# Reshaping an antibody interface on a phage tail assembly protein

The target is a phage tail assembly protein from Alteromonadales, and the chain shown may be only one domain of it. Proteins of this family help build the tails of bacterial viruses. The binder is an antibody Fv, a paired heavy and light variable domain. Every structure and every verdict on binding below is calculated, and none has been measured at the bench.

Target: MTEIIKLTFPVTVDGHEYAELNMRRPKVRDRLMVDKADISESESEIRYFSHLCEVSPDIIEELDWSDFVKLREALQAFLVSRPSV

Starting design, heavy then light chain: VH: QVQLVQSGGEVKKPGASVKVSCKASGYNIIKSITSWVRQAPGQGLEWMGWIYPLLMTTKYAQKVQGRVSMTIDTHTSTANMELRSLRSDDTAVYYCAKPPEFTPDNNDRRDMDVWGQGTTVTVSS VL: DVVMTQSPLSLPVTLGQPASISCRSSQSLLNSKGNNLLSWFQQRPGQSPRRLIYKASNRSSGVPDRFSGSGSGTDFTLKISRVEAEDVGVYYCMQSLSKSATFGGGTKVEIK

Computed backbone of the complex, before any changes:
């Protein structure tokens, strides 16, 4: 189960262009692995999206702000559909 | 209008528990940290912890670790803080607070811009 | 925990005169992006705290320009250029660099 996020502003990192990202639903393990670092919440979000979209953090860091907001919306949508959260 | 409205004051006995509610309006509570701060009578501000629903993470102050639970009810857009095994020195005004909207210029999410009105909890025998 | 130390504890001021409040942290508050994660709050009698300054020197929306913040690393200052009657209250600094936020002990500003 994945959510396709179309990028309004495609990004190019290391010669590879990305016009969309595919975010999978988070599992409990995903949170635990990201949560171990003593880092800012913004940096935690970048790592989390990198992990869920299976792309380098550099790609997340290079996103236009409006496209980054789309990732936050997609993650929120996954969390709302869970009865125990 | 961004607003945090807290539950009413409570009187509790030592050993009891209290649950303070903080209803958020005008923003998405899931995408924002909610911080909890208390203030004993005549004393300064003491940070208790925060919850970040988007990442499903919490952090609690060491002094209350093991006695506190912070949760979010998404249906009612309400943050809850439960403090268990109350002592007389838990008598305080309890505040919830949130950072400003997430922007490129303001990306540190643990700041406290909007505050609730406070909830007085009195612990007495 | 990062220890935040404010001085003075009490600051009586004359209306229209400047006031200055010091805040020191036990470690640098600079993050990797060069921002000092230090906020200043005002708490008027009987009210919730109100954020005045964030990132050491940025005024929050709606805060009068007589309030200014300065400093970097471990030493920070809040200044009120001309104190008004409505400025009575307790002022707190707070660091948010650590996941465990900490407040200074507070500075009570009173009109003489």
């Amino acid at each position: 189960m994945t959510e396709i996020i179309k990028l309004t502003f495609p990004v190019t990192v290391d010669g590879h262009e990305y016009a969309e990202l595919n975010m999978r639903r988070p599992k409990v393990r995903d949170r635990l692995m990201v949560d171990k670092a003593d880092i800012s919440e913004s940096e935690s979000e970048i790592r989390y999206f990198s992990h869920l979209c299976e792309v380098s953090p550099d790609i997340i860091e290079e996103l236009d702000w409006s496209d980054f907001v789309k990732l936050r919306e997609a993650l929120q949508a996954f969390l709302v559909s869970r009865p125990s959260v | 209008q961004v607003q945090l409205v807290q539950s009413g004051g409570e009187v509790k006995k030592p050993g009891a528990s209290v649950k303070v509610s903080c209803k958020a309006s005008g923003y998405n509570i899931i995408k924002s940290i909610t911080s909890w701060v208390r203030q004993a009578p005549g004393q300064g501000l003491e940070w208790m912890g925060w919850i970040y629903p988007l990442l499903m993470t919490t952090k609690y102050a060491q002094k209350v670790q093991g006695r506190v639970s912070m949760t979010i009810d998404t249906h009612t857009s309400t943050a809850n803080m439960e403090l268990r095994s109350l002592r007389s020195d838990d008598t305080a005004v309890y505040y919830c607070a949130k950072p400003p909207e997430f922007t490129p210029d303001n990306n540190d999410r643990r700041d406290m811009d909007v505050w609730g009105q406070g909830t007085t909890v009195t612990v007495s025998s | 925990d990062v220890v935040m130390t404010q001085s003075p504890l009490s600051l009586p001021v004359t209306l229209g005169q400047p006031a200055s409040i010091s805040c020191r942290s036990s470690q640098s508050l600079l993050n990797s992006k060069g921002n000092n994660l230090l906020s200043w709050f005002q708490q008027r009698p009987g009210q919730s705290p109100r954020r005045l300054i964030y990132k050491a020197s940025n005024r929050s929306s709606g805060v009068p320009d007589r309030f200014s913040g300065s400093g970097s690393g471990t030493d920070f200052t809040l200044k009120i250029s001309r104190v008004e009657a409505e400025d009575v209250g307790v002022y707190y600094c707070m660091q948010s660099l650590s996941k465990s936020a900490t407040f200074g002990g507070g500075t009570k500003v009173e009109i003489k």

Residues are counted sequentially along each chain, not by an antibody numbering scheme. Binder residues carry the prefix H: or L:, and target residues are always called target residues.

The site combines helical surface with a loop. Target Arg72, Leu75, Gln76 and Leu79 offer a mixture of charge, polarity and grease. Target Trp65 adds a broad aromatic surface, target Glu41 and Glu45 bring negative charge, and the loop contributes target residues 37 to 40. In the starting model, CDR-H1 and CDR-H2 cover target Arg72, Leu75 and Gln76, while CDR-H3 reaches target Trp65 and Glu41. The light chain adds a hydrogen bond from L:Lys99 to the backbone of target Ala37.

Each candidate below is built on the running best, which at first is the starting design. Before reading on from each heading, try predicting the result.

## 1. H:Leu54→Asp

This CDR-H2 mutation is predicted to impair binding severely, so the starting design remains the running best. H:Leu54 packs against target Arg72, Leu75 and Gln76. With Asp there, the model finds no reliable placement for the residue. A likely reason is that a small charged side chain cannot replace leucine's greasy contact with target Leu75.

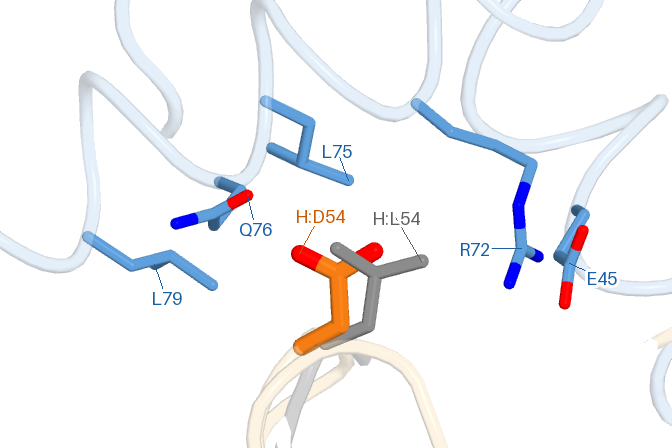
H:Leu54→Asp laid onto the earlier design's pose, with the old side chain in gray, the new one in orange and target residues, including Arg72, Leu75 and Gln76, in blue. Only one of the repeated predictions is pictured each time, with dashes for its possible hydrogen bonds; the text goes by what most predictions agree on, which may be fewer bonds.

## 2. H:Leu54→Asn

Asparagine at the same position also underperforms in silico by a wide margin, and the running best is unchanged. Asn is close to Asp in size but carries no charge, and it too loses a dependable pose against target Arg72, Leu75 and Gln76. Negative charge therefore need not be the whole problem. Polarity in place of grease probably matters as well.

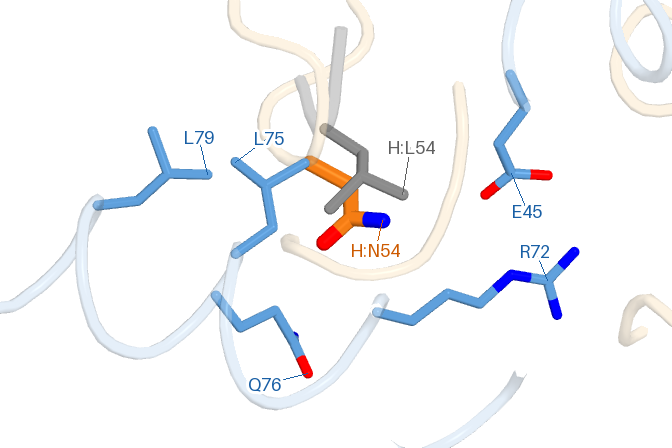
H:Leu54→Asn beside target Glu45, Arg72, Leu75, Gln76 and Leu79.

## 3. H:Met56→Glu with H:Arg109→Ile

With one mutation in CDR-H2 and one in CDR-H3, this candidate is a far poorer predicted binder, and neither change is kept. H:Met56 had packed on target Arg31 and Leu79, with its backbone hydrogen-bonded to target Arg31. H:Arg109 had packed on target Glu41. Neither replacement is placed with confidence. Glu might have been expected to suit the positive target Arg31, so the contacts leave the result unexplained, and the pair cannot be separated.

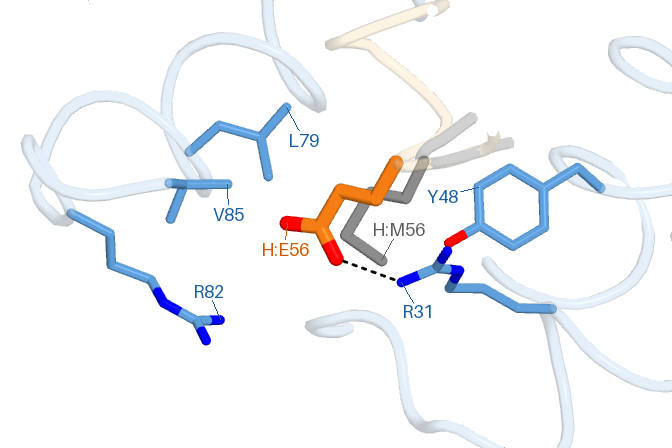
H:Met56→Glu near target Arg31, Tyr48, Leu79, Arg82 and Val85.

## 4. H:Trp50→Tyr

Predicted affinity stays about level with this CDR-H2 mutation, so the starting design is retained. H:Trp50 makes only slight contact with target Glu41, whereas the new Tyr forms a hydrogen bond to it. Tyrosine's polar hydroxyl suits an acidic neighbor, but the gain may be offset by the loss of the larger tryptophan surface.

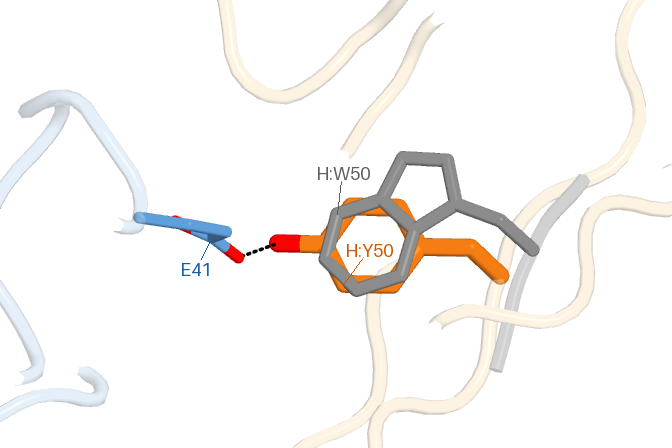
H:Trp50→Tyr facing target Glu41.

## 5. H:Lys31→Tyr with H:Thr58→Glu

Joining a CDR-H1 mutation to one in CDR-H2 sends predicted affinity sharply down, and the running best stands. H:Lys31 had packed on target Gln76, formed a salt bridge with target Glu73 and used its backbone to hydrogen-bond target Arg72. H:Thr58 had no steady target contact. Neither new residue settles into a trustworthy position. The loss of lysine's charge is one possible factor, but the double change cannot test it.

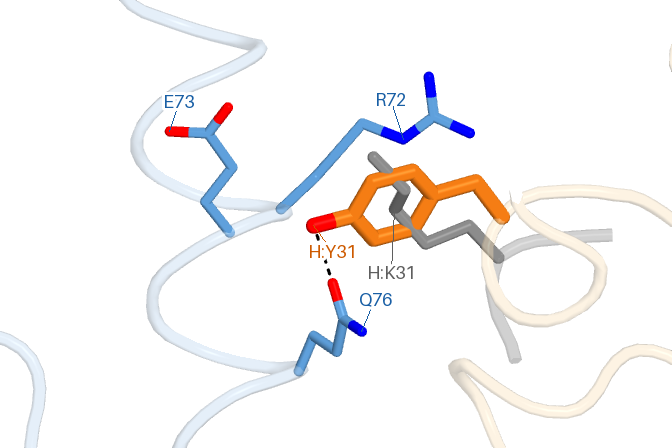
H:Lys31→Tyr near target Arg72, Glu73 and Gln76.

## 6. H:Leu54→Phe with H:Thr103→Leu

This candidate, pairing a larger CDR-H2 side chain with a greasier CDR-H3 one, falls far below the running best in silico and is set aside. H:Leu54 had covered target Arg72, Leu75 and Gln76, while H:Thr103 had only grazed target Trp65. Both replacements lose a confident placement. Phe is hydrophobic, so grease alone does not rescue the pair. Excess size at either position is a plausible cause.

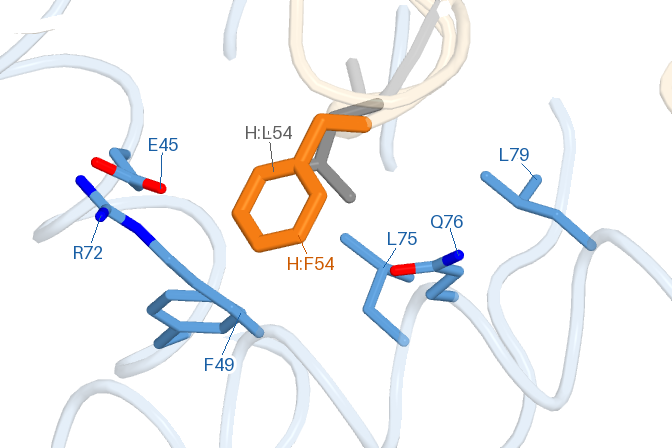
H:Leu54→Phe near target Glu45, Phe49, Arg72, Leu75, Gln76 and Leu79.

## 7. H:Ile30→Leu with H:Lys31→Tyr

Two neighboring CDR-H1 mutations together are predicted to impair binding greatly, leaving the starting design in place. H:Ile30 had packed on target Gln76, next to the contacts of H:Lys31 with target Arg72, Glu73 and Gln76. The model places neither new side chain reliably. Ile to Leu is a mild change, which casts some suspicion on Tyr31, now present in two poor candidates. Each time, though, it had a partner.

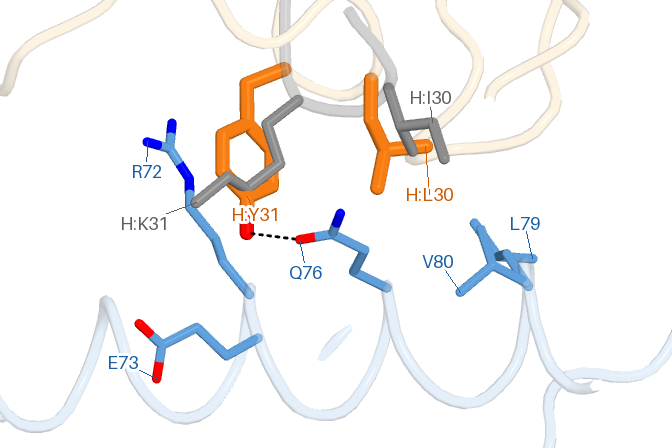
H:Ile30→Leu and H:Lys31→Tyr near target Arg72, Glu73, Gln76, Leu79 and Val80.

## 8. H:Pro104→Gly with H:Asp108→Glu

With these two CDR-H3 mutations the candidate is a much poorer predicted binder, and the running best does not move. H:Pro104 had packed on target Trp65, while H:Asp108 had no steady target contact. Neither replacement has a dependable pose. Glycine has no side chain to lay against the tryptophan, which may account for much of the loss, although the Glu108 change is not ruled out.

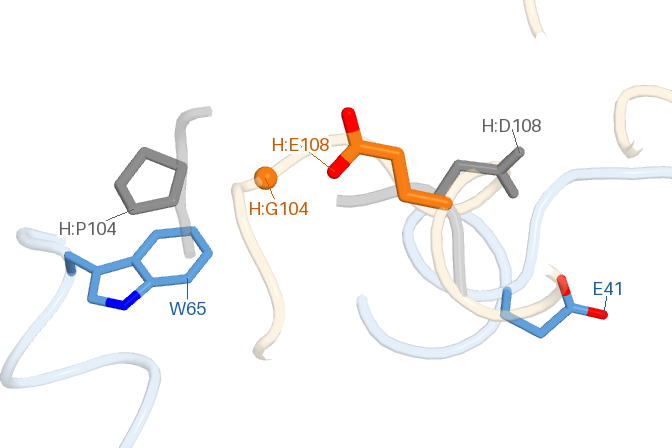
H:Pro104→Gly and H:Asp108→Glu laid onto the earlier design's pose, near target Glu41 and Trp65.

## 9. H:Pro53→Val, H:Leu54→Val and H:Asp108→Phe

Taken together, these three mutations in CDR-H2 and CDR-H3 underperform heavily in silico, and none is carried forward. H:Pro53 had only brushed target Leu79, H:Leu54 had packed on target Arg72, Leu75 and Gln76, and H:Asp108 had made no steady contact. All three new residues lack a reliable placement. Valine is greasy but shorter than leucine, so reduced reach at position 54 could contribute. The other changes could be responsible too.

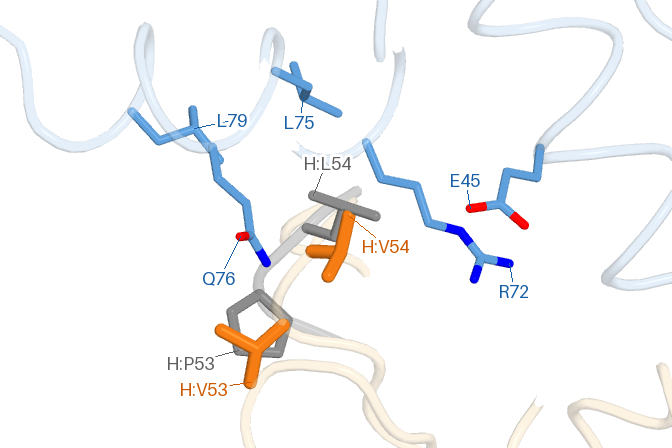
H:Pro53→Val and H:Leu54→Val near target Glu45, Arg72, Leu75, Gln76 and Leu79.

## 10. H:Asn107→Gln with H:Arg110→Gly

These two CDR-H3 mutations leave predicted affinity roughly where it was, so the starting design is still the one to beat. Gln107 now packs on target Trp65, and its backbone hydrogen-bonds target Ser42. Gly110 gives up the packing and salt bridge that H:Arg110 had made with target Glu41. Meanwhile L:Lys99 forms a salt bridge with that same glutamate, so one positive charge may be standing in for another.

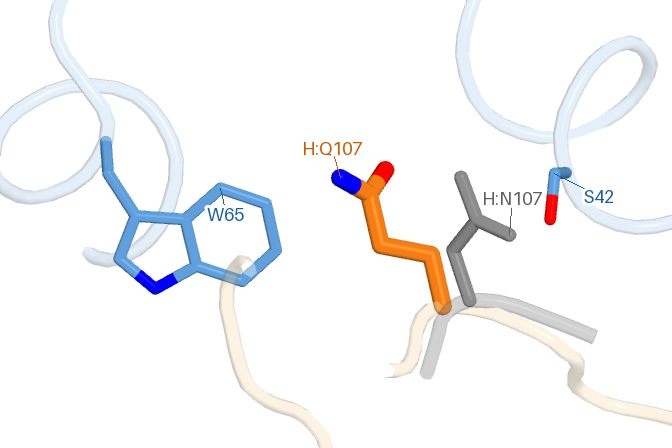
H:Asn107→Gln near target Ser42 and Trp65.

## 11. H:Leu55→Tyr

Tyrosine at this CDR-H2 position produces no meaningful shift in predicted affinity, and leucine is kept. H:Leu55 had packed on target Ser44, Glu45 and Tyr48. Tyr55 spreads over target Arg31, Glu45, Tyr48, Phe49 and Leu75 and hydrogen-bonds target Glu45. Elsewhere, H:Ile33 loses its packing on target Glu41 and H:Tyr52 its packing on target Glu45. The larger side chain's gains are probably cancelled by such losses.

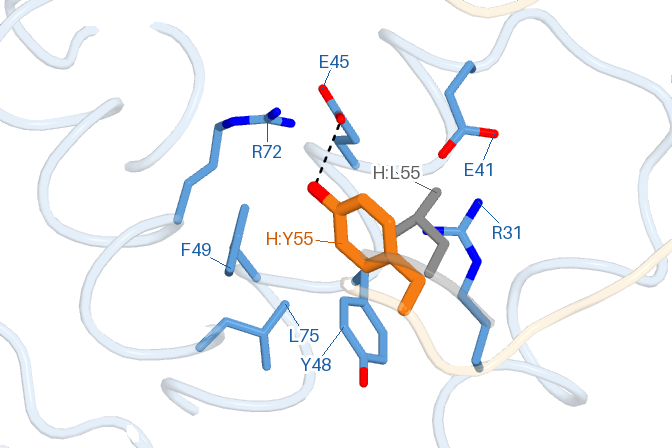
H:Leu55→Tyr among target residues including Arg31, Glu45, Tyr48, Phe49 and Leu75.

## 12. H:Thr103→Phe

This single CDR-H3 mutation is predicted to impair binding strongly, and the starting design remains the running best. H:Thr103 makes only slight contact with target Trp65, yet Phe103 cannot be placed with confidence. An aromatic partner for tryptophan sounds attractive, but phenylalanine is much larger than threonine and may simply not fit.

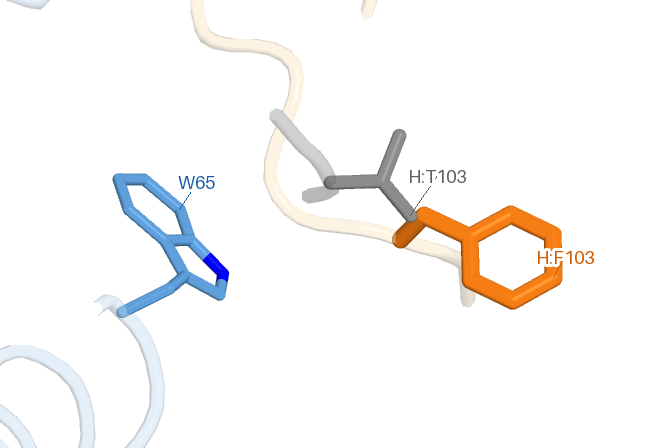
H:Thr103→Phe near target Trp65.

## 13. H:Phe102→Met

Here the candidate outperforms the running best in silico by a clear margin and replaces it, so Met102 is carried forward. H:Phe102 had packed on target Trp65, Phe68 and Arg72. Met102 keeps target Trp65 and Arg72 but gives up Phe68. Methionine is still hydrophobic, which fits the retained contacts, but the contact changes do not explain why the prediction improves.

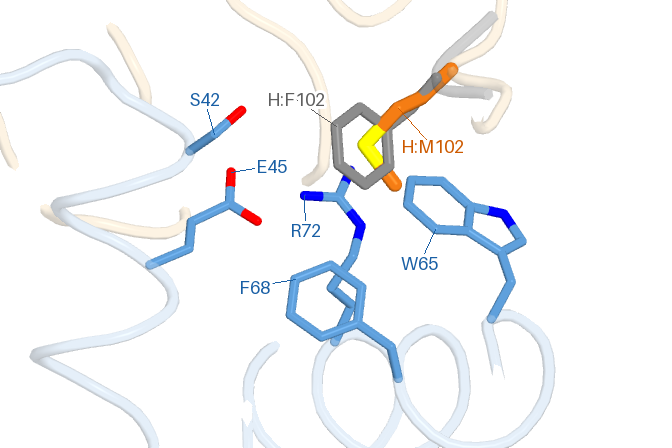
H:Phe102→Met near target Ser42, Glu45, Trp65, Phe68 and Arg72.

## 14. H:Pro104→Ile

On the Met102 background, this CDR-H3 mutation sends predicted affinity down steeply, and Pro104 stays. The proline packs on target Trp65, whereas Ile104 has no dependable pose. Because isoleucine is also hydrophobic, grease alone does not seem to be enough here. Its bulkier, differently shaped side chain may not be accommodated.

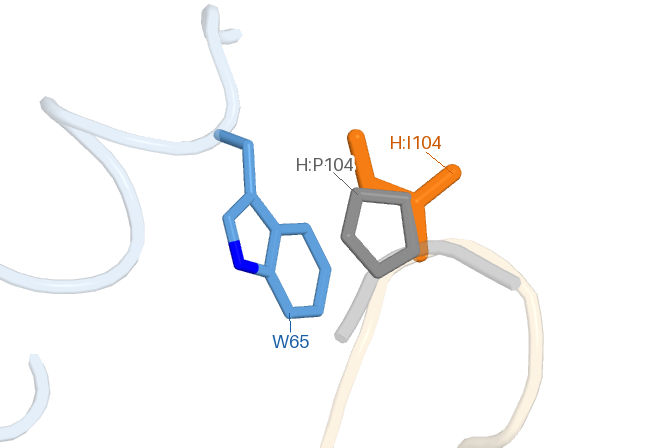
H:Pro104→Ile near target Trp65.

## 15. H:Met56→Gly

Removing this CDR-H2 side chain makes little difference to predicted binding, so the Met102 design is still the running best. H:Met56 had packed on target Arg31 and hydrogen-bonded it through its backbone. Gly56 makes only marginal contact there, while H:His75 picks up packing on target Pro83. The methionine side chain appears to contribute little to the prediction.

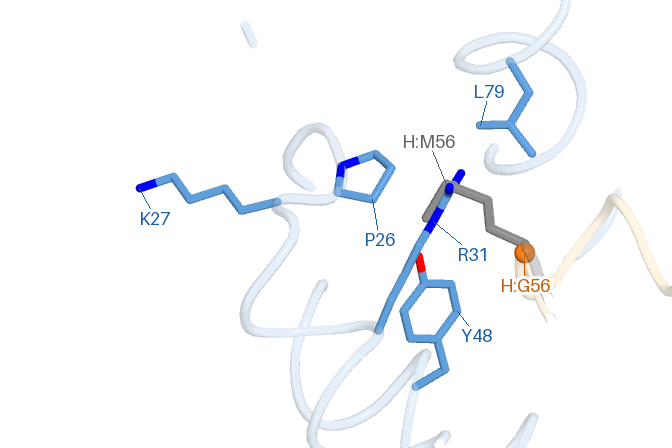
H:Met56→Gly near target Pro26, Lys27, Arg31, Tyr48 and Leu79.

## 16. H:Lys31→Leu with H:Asn107→Gln

This pairing of a CDR-H1 and a CDR-H3 mutation is a far better predicted binder, and both changes join Met102 in the new running best. Leu31 loses lysine's salt bridge with target Glu73 but keeps the backbone hydrogen bond to target Arg72 and packs on target Arg72 and Gln76. Gln107 exchanges a hydrogen bond with target Ser42 for packing on target Trp65. Greater hydrophobic contact at position 31 may help, but the two contributions are not isolated.

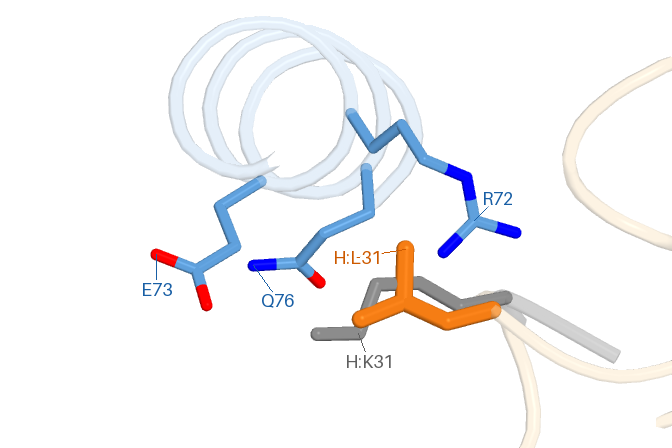
H:Lys31→Leu near target Arg72, Glu73 and Gln76.

## 17. H:Met56→Gly, H:Arg109→Gln and L:Ala101→Gly

With mutations in CDR-H2, CDR-H3 and CDR-L3, this candidate is predicted to improve binding clearly, and all three are carried forward. H:Arg109 had packed on target Glu41 and Ser42, hydrogen-bonded target Ser42 and paired with target Glu45, but it also sat near the like-charged target Arg72. Gln109 keeps only the packing on target Glu41. Relief of that repulsion may help. Gly56 again only skims target Arg31, and L:101 has no steady contact before or after. The share owed to each mutation is unknown.

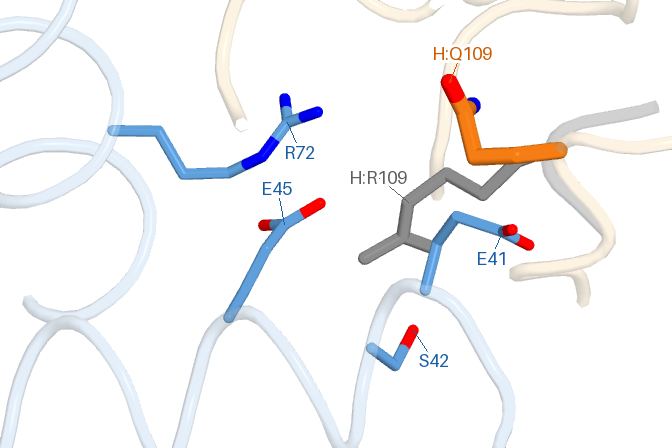
H:Arg109→Gln near target Glu41, Ser42, Glu45 and Arg72.

## The final design

The last running best is the overall best, and its predicted affinity is far above that of the starting design. It carries H:Lys31→Leu, H:Met56→Gly, H:Phe102→Met, H:Asn107→Gln, H:Arg109→Gln and L:Ala101→Gly.

Final design, heavy then light chain: VH: QVQLVQSGGEVKKPGASVKVSCKASGYNIILSITSWVRQAPGQGLEWMGWIYPLLGTTKYAQKVQGRVSMTIDTHTSTANMELRSLRSDDTAVYYCAKPPEMTPDNQDQRDMDVWGQGTTVTVSS VL: DVVMTQSPLSLPVTLGQPASISCRSSQSLLNSKGNNLLSWFQQRPGQSPRRLIYKASNRSSGVPDRFSGSGSGTDFTLKISRVEAEDVGVYYCMQSLSKSGTFGGGTKVEIK

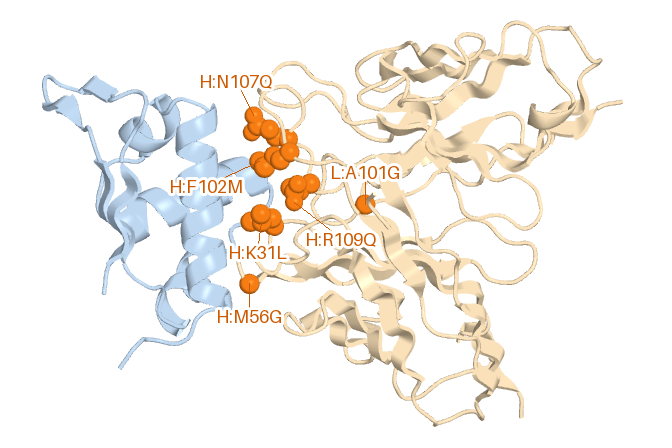
The whole final complex, with the target in pale blue, the binder in pale orange and the side chains that differ from the start as orange spheres.

## What this target wants from a binder

The predictions favor a mostly heavy-chain interface with a greasy center and polar or charged groups near the target's acidic residues.

In CDR-H2, keep leucine at H:54, against target Leu75 and Gln76. Asp and Asn each fail alone in the predictions, while Phe and Val fail only in combinations, so the case against those two is weaker. H:55 accepts Leu or Tyr about equally. H:56 tolerates glycine, so its side chain seems dispensable, although Glu appears in a poor pair.

In CDR-H1, Leu at H:31 belongs to a much improved pair, and its backbone still bonds target Arg72. Tyr31 appears in two poor pairs and is best treated with caution. H:Ile30 and H:Ile33 also make contacts in the final model, on target Gln76 and Glu41, but neither has been tested alone.

In CDR-H3, target Trp65 favors Met at H:102 and Pro at H:104. Ile104 is strongly disfavored, and Gly104 fares badly alongside another change. Avoid Phe at H:103, and be wary of Leu there. Gln at H:107 can touch both target Ser42 and Trp65, though its own effect is never isolated.

Around target Glu41 and Glu45, H:Tyr52 supplies packing and hydrogen bonds, and H:Arg110 offers a salt bridge to Glu41. That arginine is helpful in the model but perhaps replaceable, since its loss alongside Gln107 costs little. At H:109, neutral, polar Gln is part of an improved trio, which hints that more positive charge near target Arg72 is unnecessary.

The broader lesson is to protect the small set of well-fitted contacts first. Added size, or a contact that looks attractive on its own, does not reliably raise predicted affinity.